Researcher: The target is an addiction module antidote protein from Acinetobacter: MNKFDESKYINDEDSLLDYLEAIFEEADNDQNIILSGLSEVSKSIGIKKISEKTQLDRTHLYRAIKEDSNPTLSTFLKILDSLDLSLRVTRK

The starting nanobody, numbered sequentially, is: QVQLVESGGGLVQAGGSLRLSCAASGFTFRIIFMAWYRQAPGKEREWVAAIRVSTGKTRYADSVKGRFTISRDNAKNTVYLQMNSLKPEDTAVYYCNVPVISPDKRIADYWGQGTQVTVSA

Co-folded model of the target and the binder:
């Protein structure tokens, strides 16, 4: 269907993180796919729930994950921190 | 043309079992997950279960954990939801959901038409 989900809610944190991990694996380092995945996570459980677990305010999170954005590395790392994520390097 | 076709719904007594199927066809995009959602009358659509295509890892909502099992047949590109120990509160329209990476480098969701599950007391 052409309509994007207007009531897709995954309110279990571990399931959202698994979703994001899968996006990163499939993205093959494509920035747009990664940012699209982050955008979906924020829509899925509401950015409020994520913001309550972190110190990063909601305005910075929304701005950094818009499609076609180009956040700095520092901002991207703050977003990962806000989701209780850290980087790991794996061989493709 | 992408198609998701759910089947296997019906009327069942509490304590009973049903097995839902979702057959996916026409996908030329990378499928990330195959998932089930449900929507009861007057409620918002809620997530039920998901299986990660690349690893086979499964996740469940707390309300169905231990009673429902999601599985996938890679050869048929079909996902199943085995529903055991059904309760009246499981009554809902069940939807198949398939998020993909589209050719324009975005995440796109596809949804089936839904299959009705009714659990009588």
């Amino acid at each position: 269907m052409n309509k994007f989900d207007e009531s897709k809610y995954i309110n279990d944190e571990d399931s959202l993180l698994d979703y994001l991990e899968a996006i990163f694996e499939e993205a093959d380092n494509d920035q747009n796919i990664i940012l699209s995945g982050l955008s979906e996570v924020s829509k899925s459980i509401g950015i409020k729930k994520i913001s309550e677990k972190t110190q990063l305010d909601r305005t910075h999170l929304y701005r950094a994950i818009k499609e076609d954005s180009n956040p700095t590395l520092s901002t991207f790392l703050k977003i990962l921190d806000s989701l209780d994520l850290s980087l790991r390097v794996t061989r493709k | 043309q992408v198609q998701l076709v759910e089947s296997g719904g019906g009327l069942v007594q509490a304590g009973g079992s049903l097995r839902l199927s979702c057959a996916a066809s026409g996908f030329t995009f990378r499928i990330i997950f195959m998932a089930w959602y449900r929507q009861a009358p007057g409620k918002e659509r809620e997530w039920v279960a998901a299986i990660r295509v690349s690893t086979g890892k499964t996740r469940y909502a707390d309300s169905v954990k231990g009673r429902f099992t999601i599985s996938r047949d890679n050869a048929k590109n079909t996902v199943y939801l085995q529903m055991n120990s059904l309760k009246p509160e499981d009554t809902a329209v069940y939807y198949c959901n398939v998020p993909v990476i589209s050719p324009d480098k975005r995440i796109a969701d596809y949804w089936g038409q839904g299959t009705q599950v009714t659990v009588s007391a």

Modeller: All structures and binding outcomes here are computed, not measured.

Researcher: The first mutant pairs I32L in CDR1 with R106F in CDR3. I32 rests against target A22 and I23, and R106 forms a salt bridge with target E67. Is the pair worth keeping for predicted binding?

Modeller: Not especially; it hardly changes, so the start remains the working design. L32 meets target A22 and E26, while F106 only grazes I33. The lost bridge appears dispensable, unless the edits offset each other.

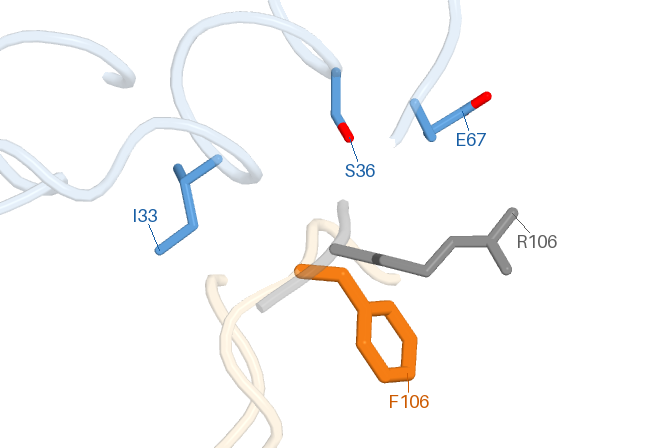
R106F near target I33, S36 and E67, with the old side chain gray, the new one orange and target residues blue. Each close-up shows one of several predicted models, with close polar atoms joined by dashes; the discussion ignores those that don't recur across predictions.

Researcher: I101 in CDR3 lies against target E26 and I33. True or false: I101Y is predicted to favor binding.

Modeller: False; it should disfavor binding. The mutant has no reliable placement, perhaps because the ring is too bulky here.

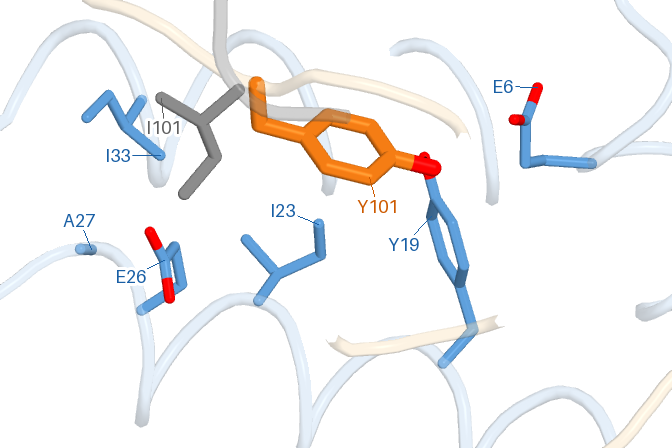
I101Y with target I23, E26 and I33.

Researcher: D109 in CDR3 pairs with target K8 and sits near E40. Might D109N be expected to bind more poorly?

Modeller: No; it should bind better, and it joins the working design. N109 only brushes target E40, and framework E44 takes over the bridge to K8. Removing repulsion between acids probably helps.

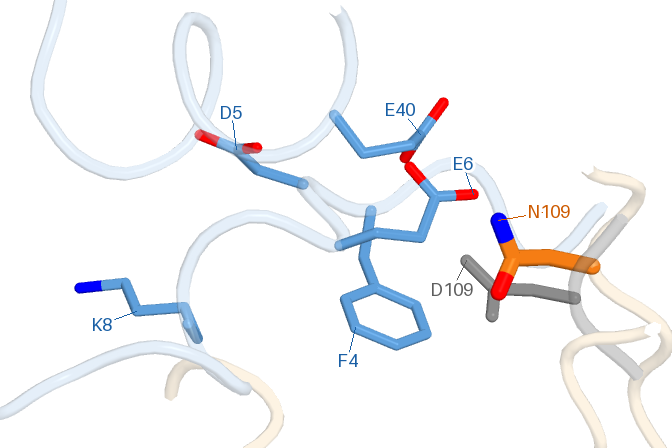
D109N with target K8 and E40.

Researcher: Would I101M, replacing the isoleucine against target E26 and I33, be worth keeping?

Modeller: No, predicted binding declines, and the binder's position becomes uncertain. Methionine is also hydrophobic, so that property alone seems insufficient.

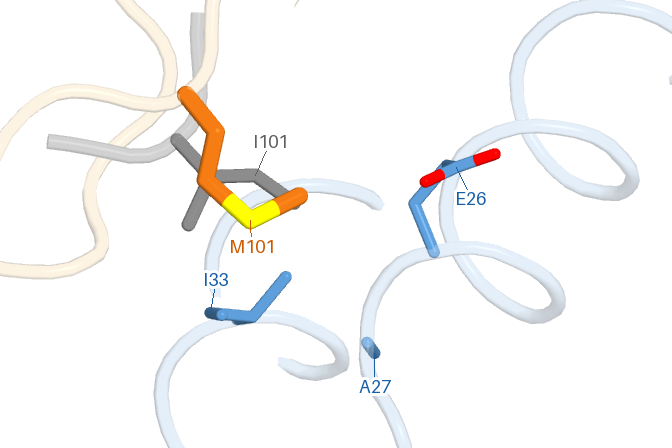
I101M with target E26, A27 and I33.

Researcher: F33 in CDR1 contacts target Y19 and A22, while R52 in CDR2 touches A22 and bridges to E25. True or false: F33I with R52G should favor binding.

Modeller: False; weaker binding is predicted, with no dependable pose. Both side chains shrink, plausibly leaving the target helix less covered, but neither edit can be singled out.

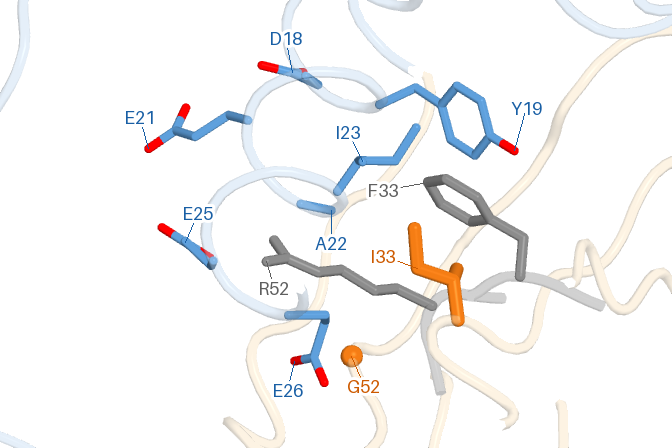
F33I and R52G with target Y19, A22 and E25.

Researcher: Might R52T alone, replacing that partner of target A22 and E25, be expected to bind more poorly?

Modeller: No; binding should be similar, and R52 stays. T52 skims target A22 and E26, while binder I32 gains E26 and R45 gains Y9. Those contacts may offset the lost bridges at binder positions 52 and 44.

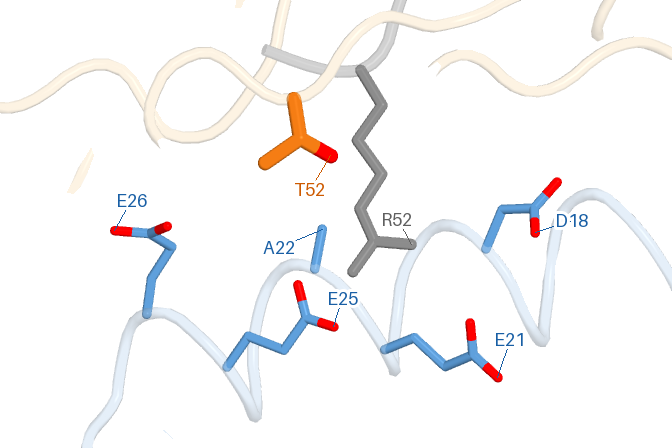
R52T with target A22, E25 and E26.

Researcher: I101 meets target E26 and I33. I107, also in CDR3, contacts target I23, S36 and E40, with a backbone hydrogen bond to S36. Is I101K with I107K worth adopting?

Modeller: No, computed binding falls, and no convincing arrangement emerges. Burying charge beside hydrophobic residues could be costly, though either lysine might be responsible.

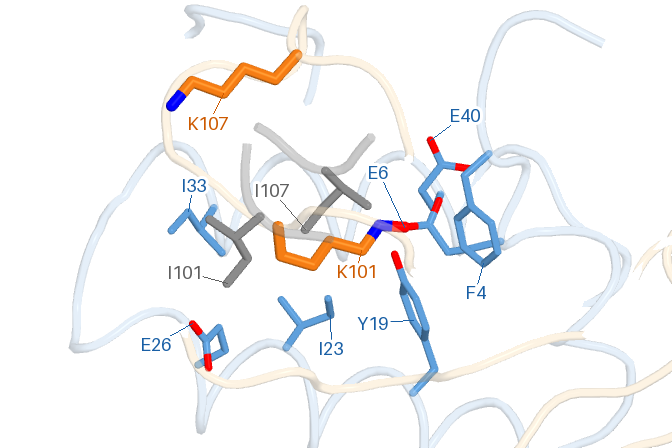
I101K and I107K with target I23, E26, I33 and E40.

Researcher: True or false: I101P, at that same contact with target E26 and I33, should favor binding.

Modeller: False; it is predicted to hurt, and the docking is unreliable. Proline restricts the backbone and may distort CDR3.

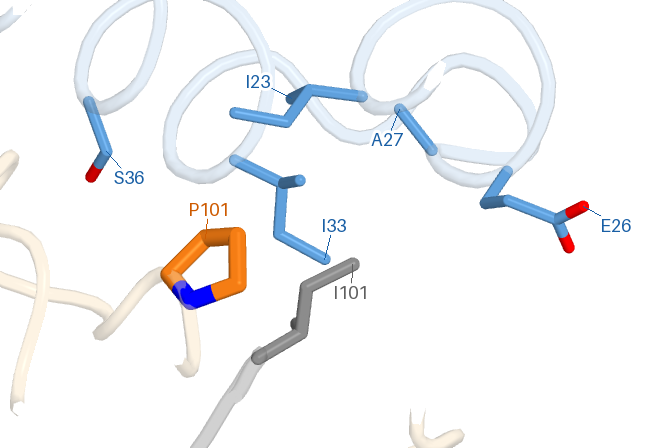
I101P with target E26, I33 and S36.

Researcher: K105 in CDR3 bridges to target D30 and touches I33, which binder I101 also meets. Might I101F with K105P be expected to bind more poorly?

Modeller: Yes, poorer binding is expected, without a trustworthy pose. Added bulk, a stiffer loop or removal of the lysine's charge could each contribute.

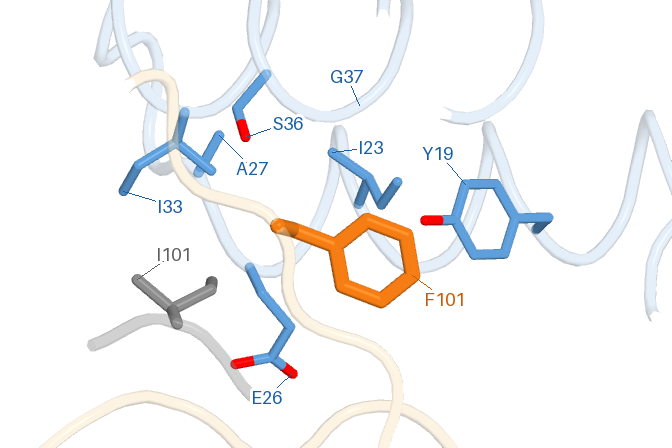
I101F, laid onto the earlier design's pose, with target I23, E26 and I33.

Researcher: With N109 now present, would I101Y be worth keeping at the contact with target E26 and I33?

Modeller: No, predicted binding declines again and the placement remains doubtful. N109 apparently does not help accommodate the ring.

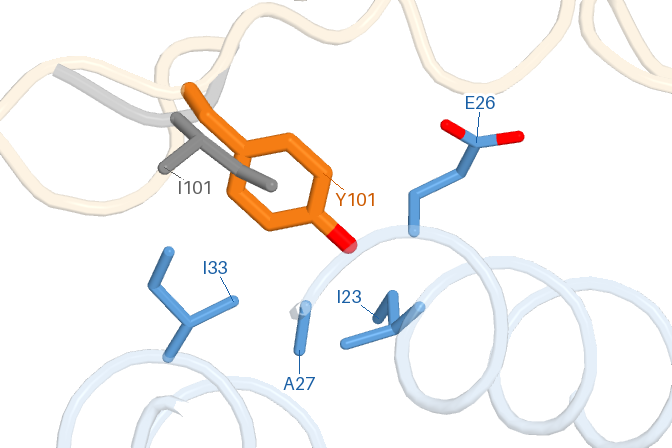
I101Y with target I23, E26, A27 and I33.

Researcher: F33 lies against target Y19 and A22. True or false: F33R should favor binding.

Modeller: True, by a large predicted margin, and it enters the working design. R33 keeps both contacts and adds a salt bridge to target D18. The pose shifts, bringing framework W47 against target D14 and D18. Arginine probably suits this spot because its long stem covers the helix while its tip reaches an acid.

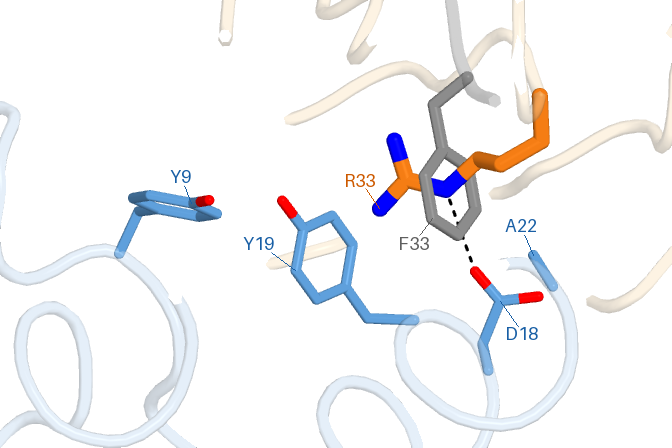
F33R with target D18, Y19 and A22.

Researcher: R52 now bridges to target D18, E21 and E25, hydrogen bonds to the D18 backbone and touches A22. Might R52L be expected to bind more poorly?

Modeller: Yes, poorer binding is expected, so R52 stays. L52 contacts target A22, E25 and E26 but cannot pair with their charges or backbone. The arginine seems to matter more in this pose than when threonine replaced it.

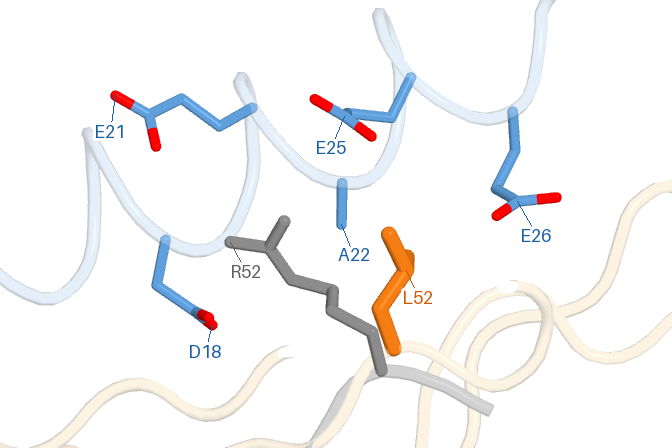
R52L with target D18, E21, A22, E25 and E26.

Researcher: K105 bridges to target D30 and rests against N32 and I33. Is K105R worth adopting?

Modeller: Not especially; predicted binding hardly moves, so K105 remains. R105 preserves the bridge and adds a backbone hydrogen bond with target I33. Either positive side chain appears adequate.

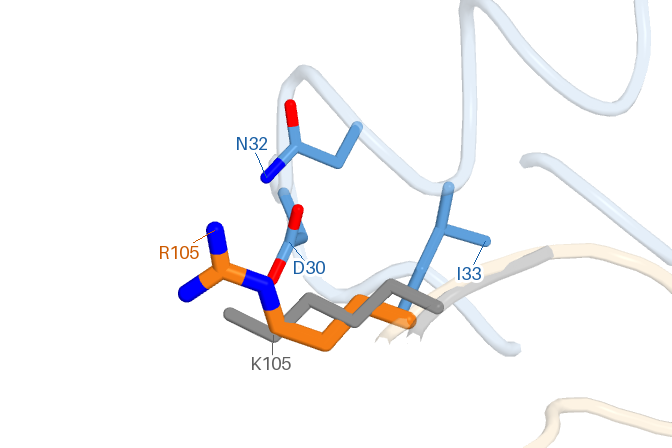
K105R with target D30, N32 and I33.

Researcher: R33 pairs with target D18 and covers Y19 and A22, while K105 pairs with D30. True or false: R33F with K105R should favor binding.

Modeller: False; predicted binding drops sharply. F33 still covers target Y19 and A22, but the D18 bridge goes, as does binder R45's backbone bond to N11. R105 keeps its bridge and made little difference alone, so losing R33 is the likely cause.

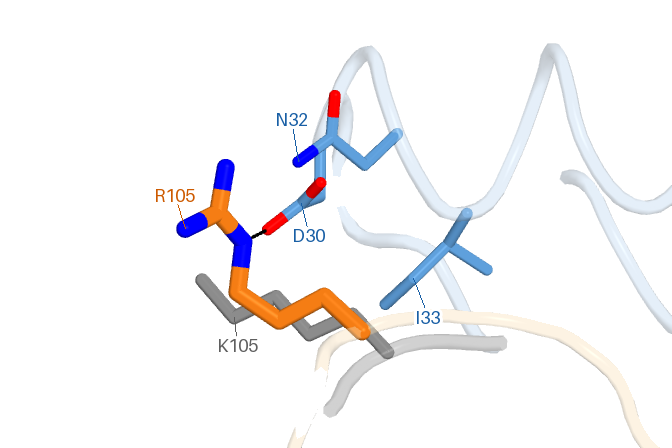
K105R with target D30, N32 and I33.

Researcher: R52 engages target D18, E21 and E25, and S54 in CDR2 hydrogen bonds to E26. Might R52G with S54M be expected to bind more poorly?

Modeller: Yes, far more poorly in the prediction. G52 makes no lasting contact, M54 leans on target E26 without the hydrogen bond, and the pose shifts. Losing R52's bridges probably contributes, as with leucine, though methionine's share is unknown.

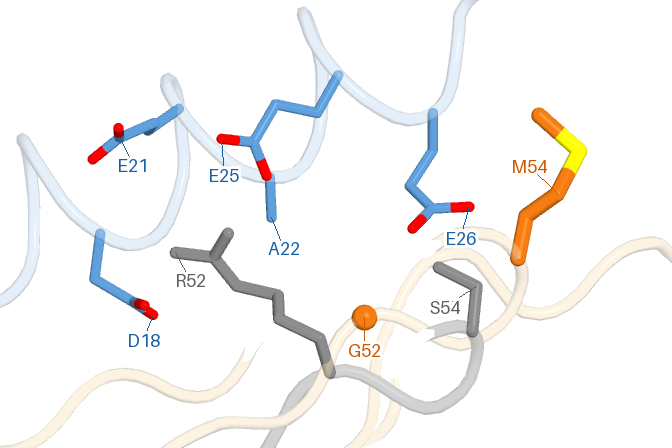
R52G and S54M with target D18, E21, E25 and E26.

Researcher: In CDR3, P99 contacts target Y19 and A108 has no consistent partner. Is P99V with A108E worth keeping?

Modeller: Yes, predicted binding improves, and both join the working design. Their own contacts don't explain it: V99 only grazes target Y19, and E108 has no stable partner. Binder I107 gains target I23, G37 and E40, so the loop may sit better, but neither edit can take sole credit.

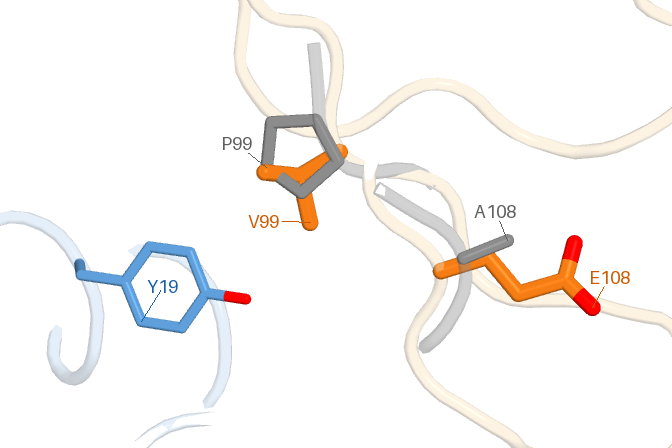
P99V and A108E with target Y19.

Researcher: S54 bonds to target E26, and I107 lies against I23, S36, G37 and E40. True or false: S54R with I107V should favor binding.

Modeller: False; predicted binding is about the same, so neither is kept. R54 bridges to target E26. The shorter V107 loses E40 but retains the other contacts and the backbone bond to S36. A gain and a loss could be cancelling.

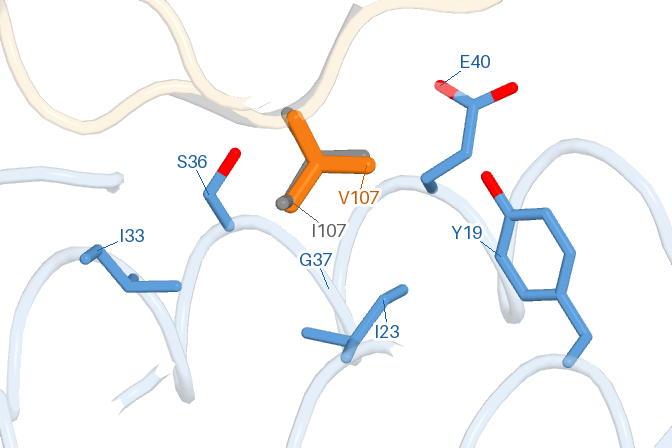
I107V with target I23, S36, G37 and E40.

Researcher: Might S54R alone, replacing the hydrogen bond to target E26, be expected to bind more poorly?

Modeller: No; binding should be similar, and S54 stays. The new bridge to target E26 seems worth no more than serine's bond. That argues against cancellation and suggests valine is tolerated at 107.

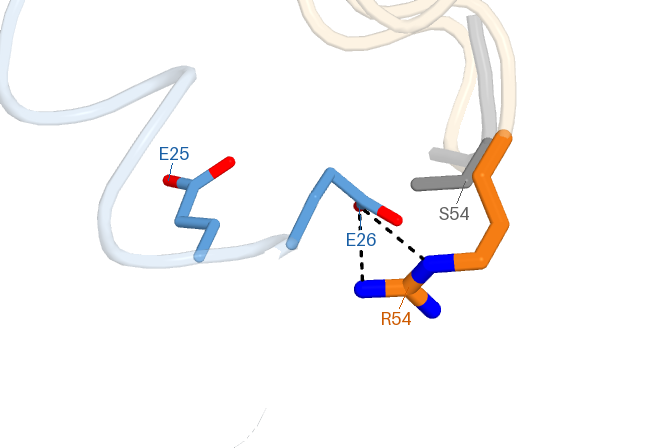
S54R with target E25 and E26.

Researcher: R30 in CDR1 bridges to target E26 and bonds to its backbone, while I101 contacts E26 and I33. Is R30D with I101K worth adopting?

Modeller: Not especially; predicted binding changes little, so the working design stands. D30 on the binder loses contact, but K101 bonds to the target's E26 backbone and still meets I33. Lysine may take over part of R30's role, so position 101 can accept a substitute in this setting.

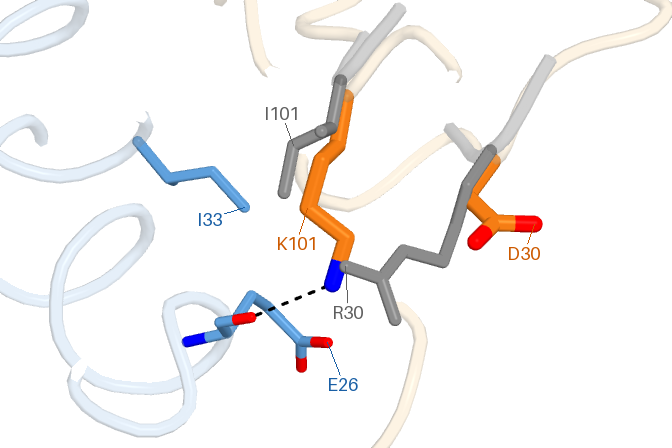
I101K and R30D with target E26 and I33.

Researcher: Which design is best overall, and what does this target want?

Modeller: The best carries F33R, P99V, A108E and D109N, and is predicted to bind far better than the start, with a confidently modelled interface: QVQLVESGGGLVQAGGSLRLSCAASGFTFRIIRMAWYRQAPGKEREWVAAIRVSTGKTRYADSVKGRFTISRDNAKNTVYLQMNSLKPEDTAVYYCNVVVISPDKRIENYWGQGTQVTVSA

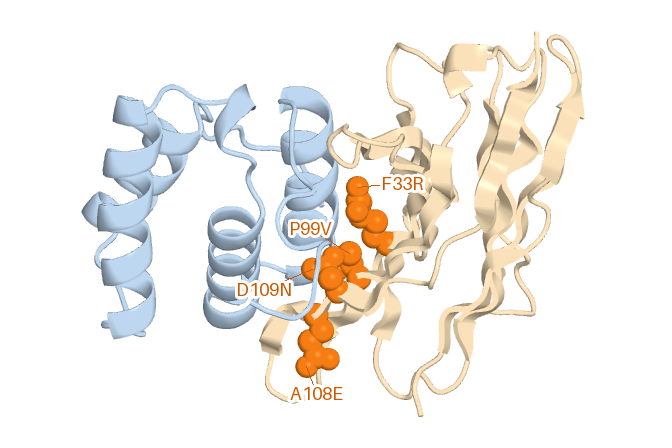
The final complex, target pale blue and binder pale orange, with side chains that differ from the start as orange spheres.

Modeller: The predictions favor positive charge along the target's acidic helix, above all binder R33 at D18, supported by R52 at D18, E21 and E25. Another arginine at 54 adds little.

In CDR3 they favor isoleucine at 101 against target I33, lysine or arginine at 105 for D30, and isoleucine or valine at 107 against I23, S36 and G37. V99 and E108 are supported only as a pair. Position 109 does better with neutral asparagine, which finally hydrogen bonds to target Y9 and Y19. Framework Y37, R45 and W111 contact target Y9, and W47 covers D14, S15 and D18, though these positions were never varied.

The predictions discourage an acid at 109, rings or methionine at 101, lysines at 101 and 107 together, and giving up R33 or, once it is present, R52.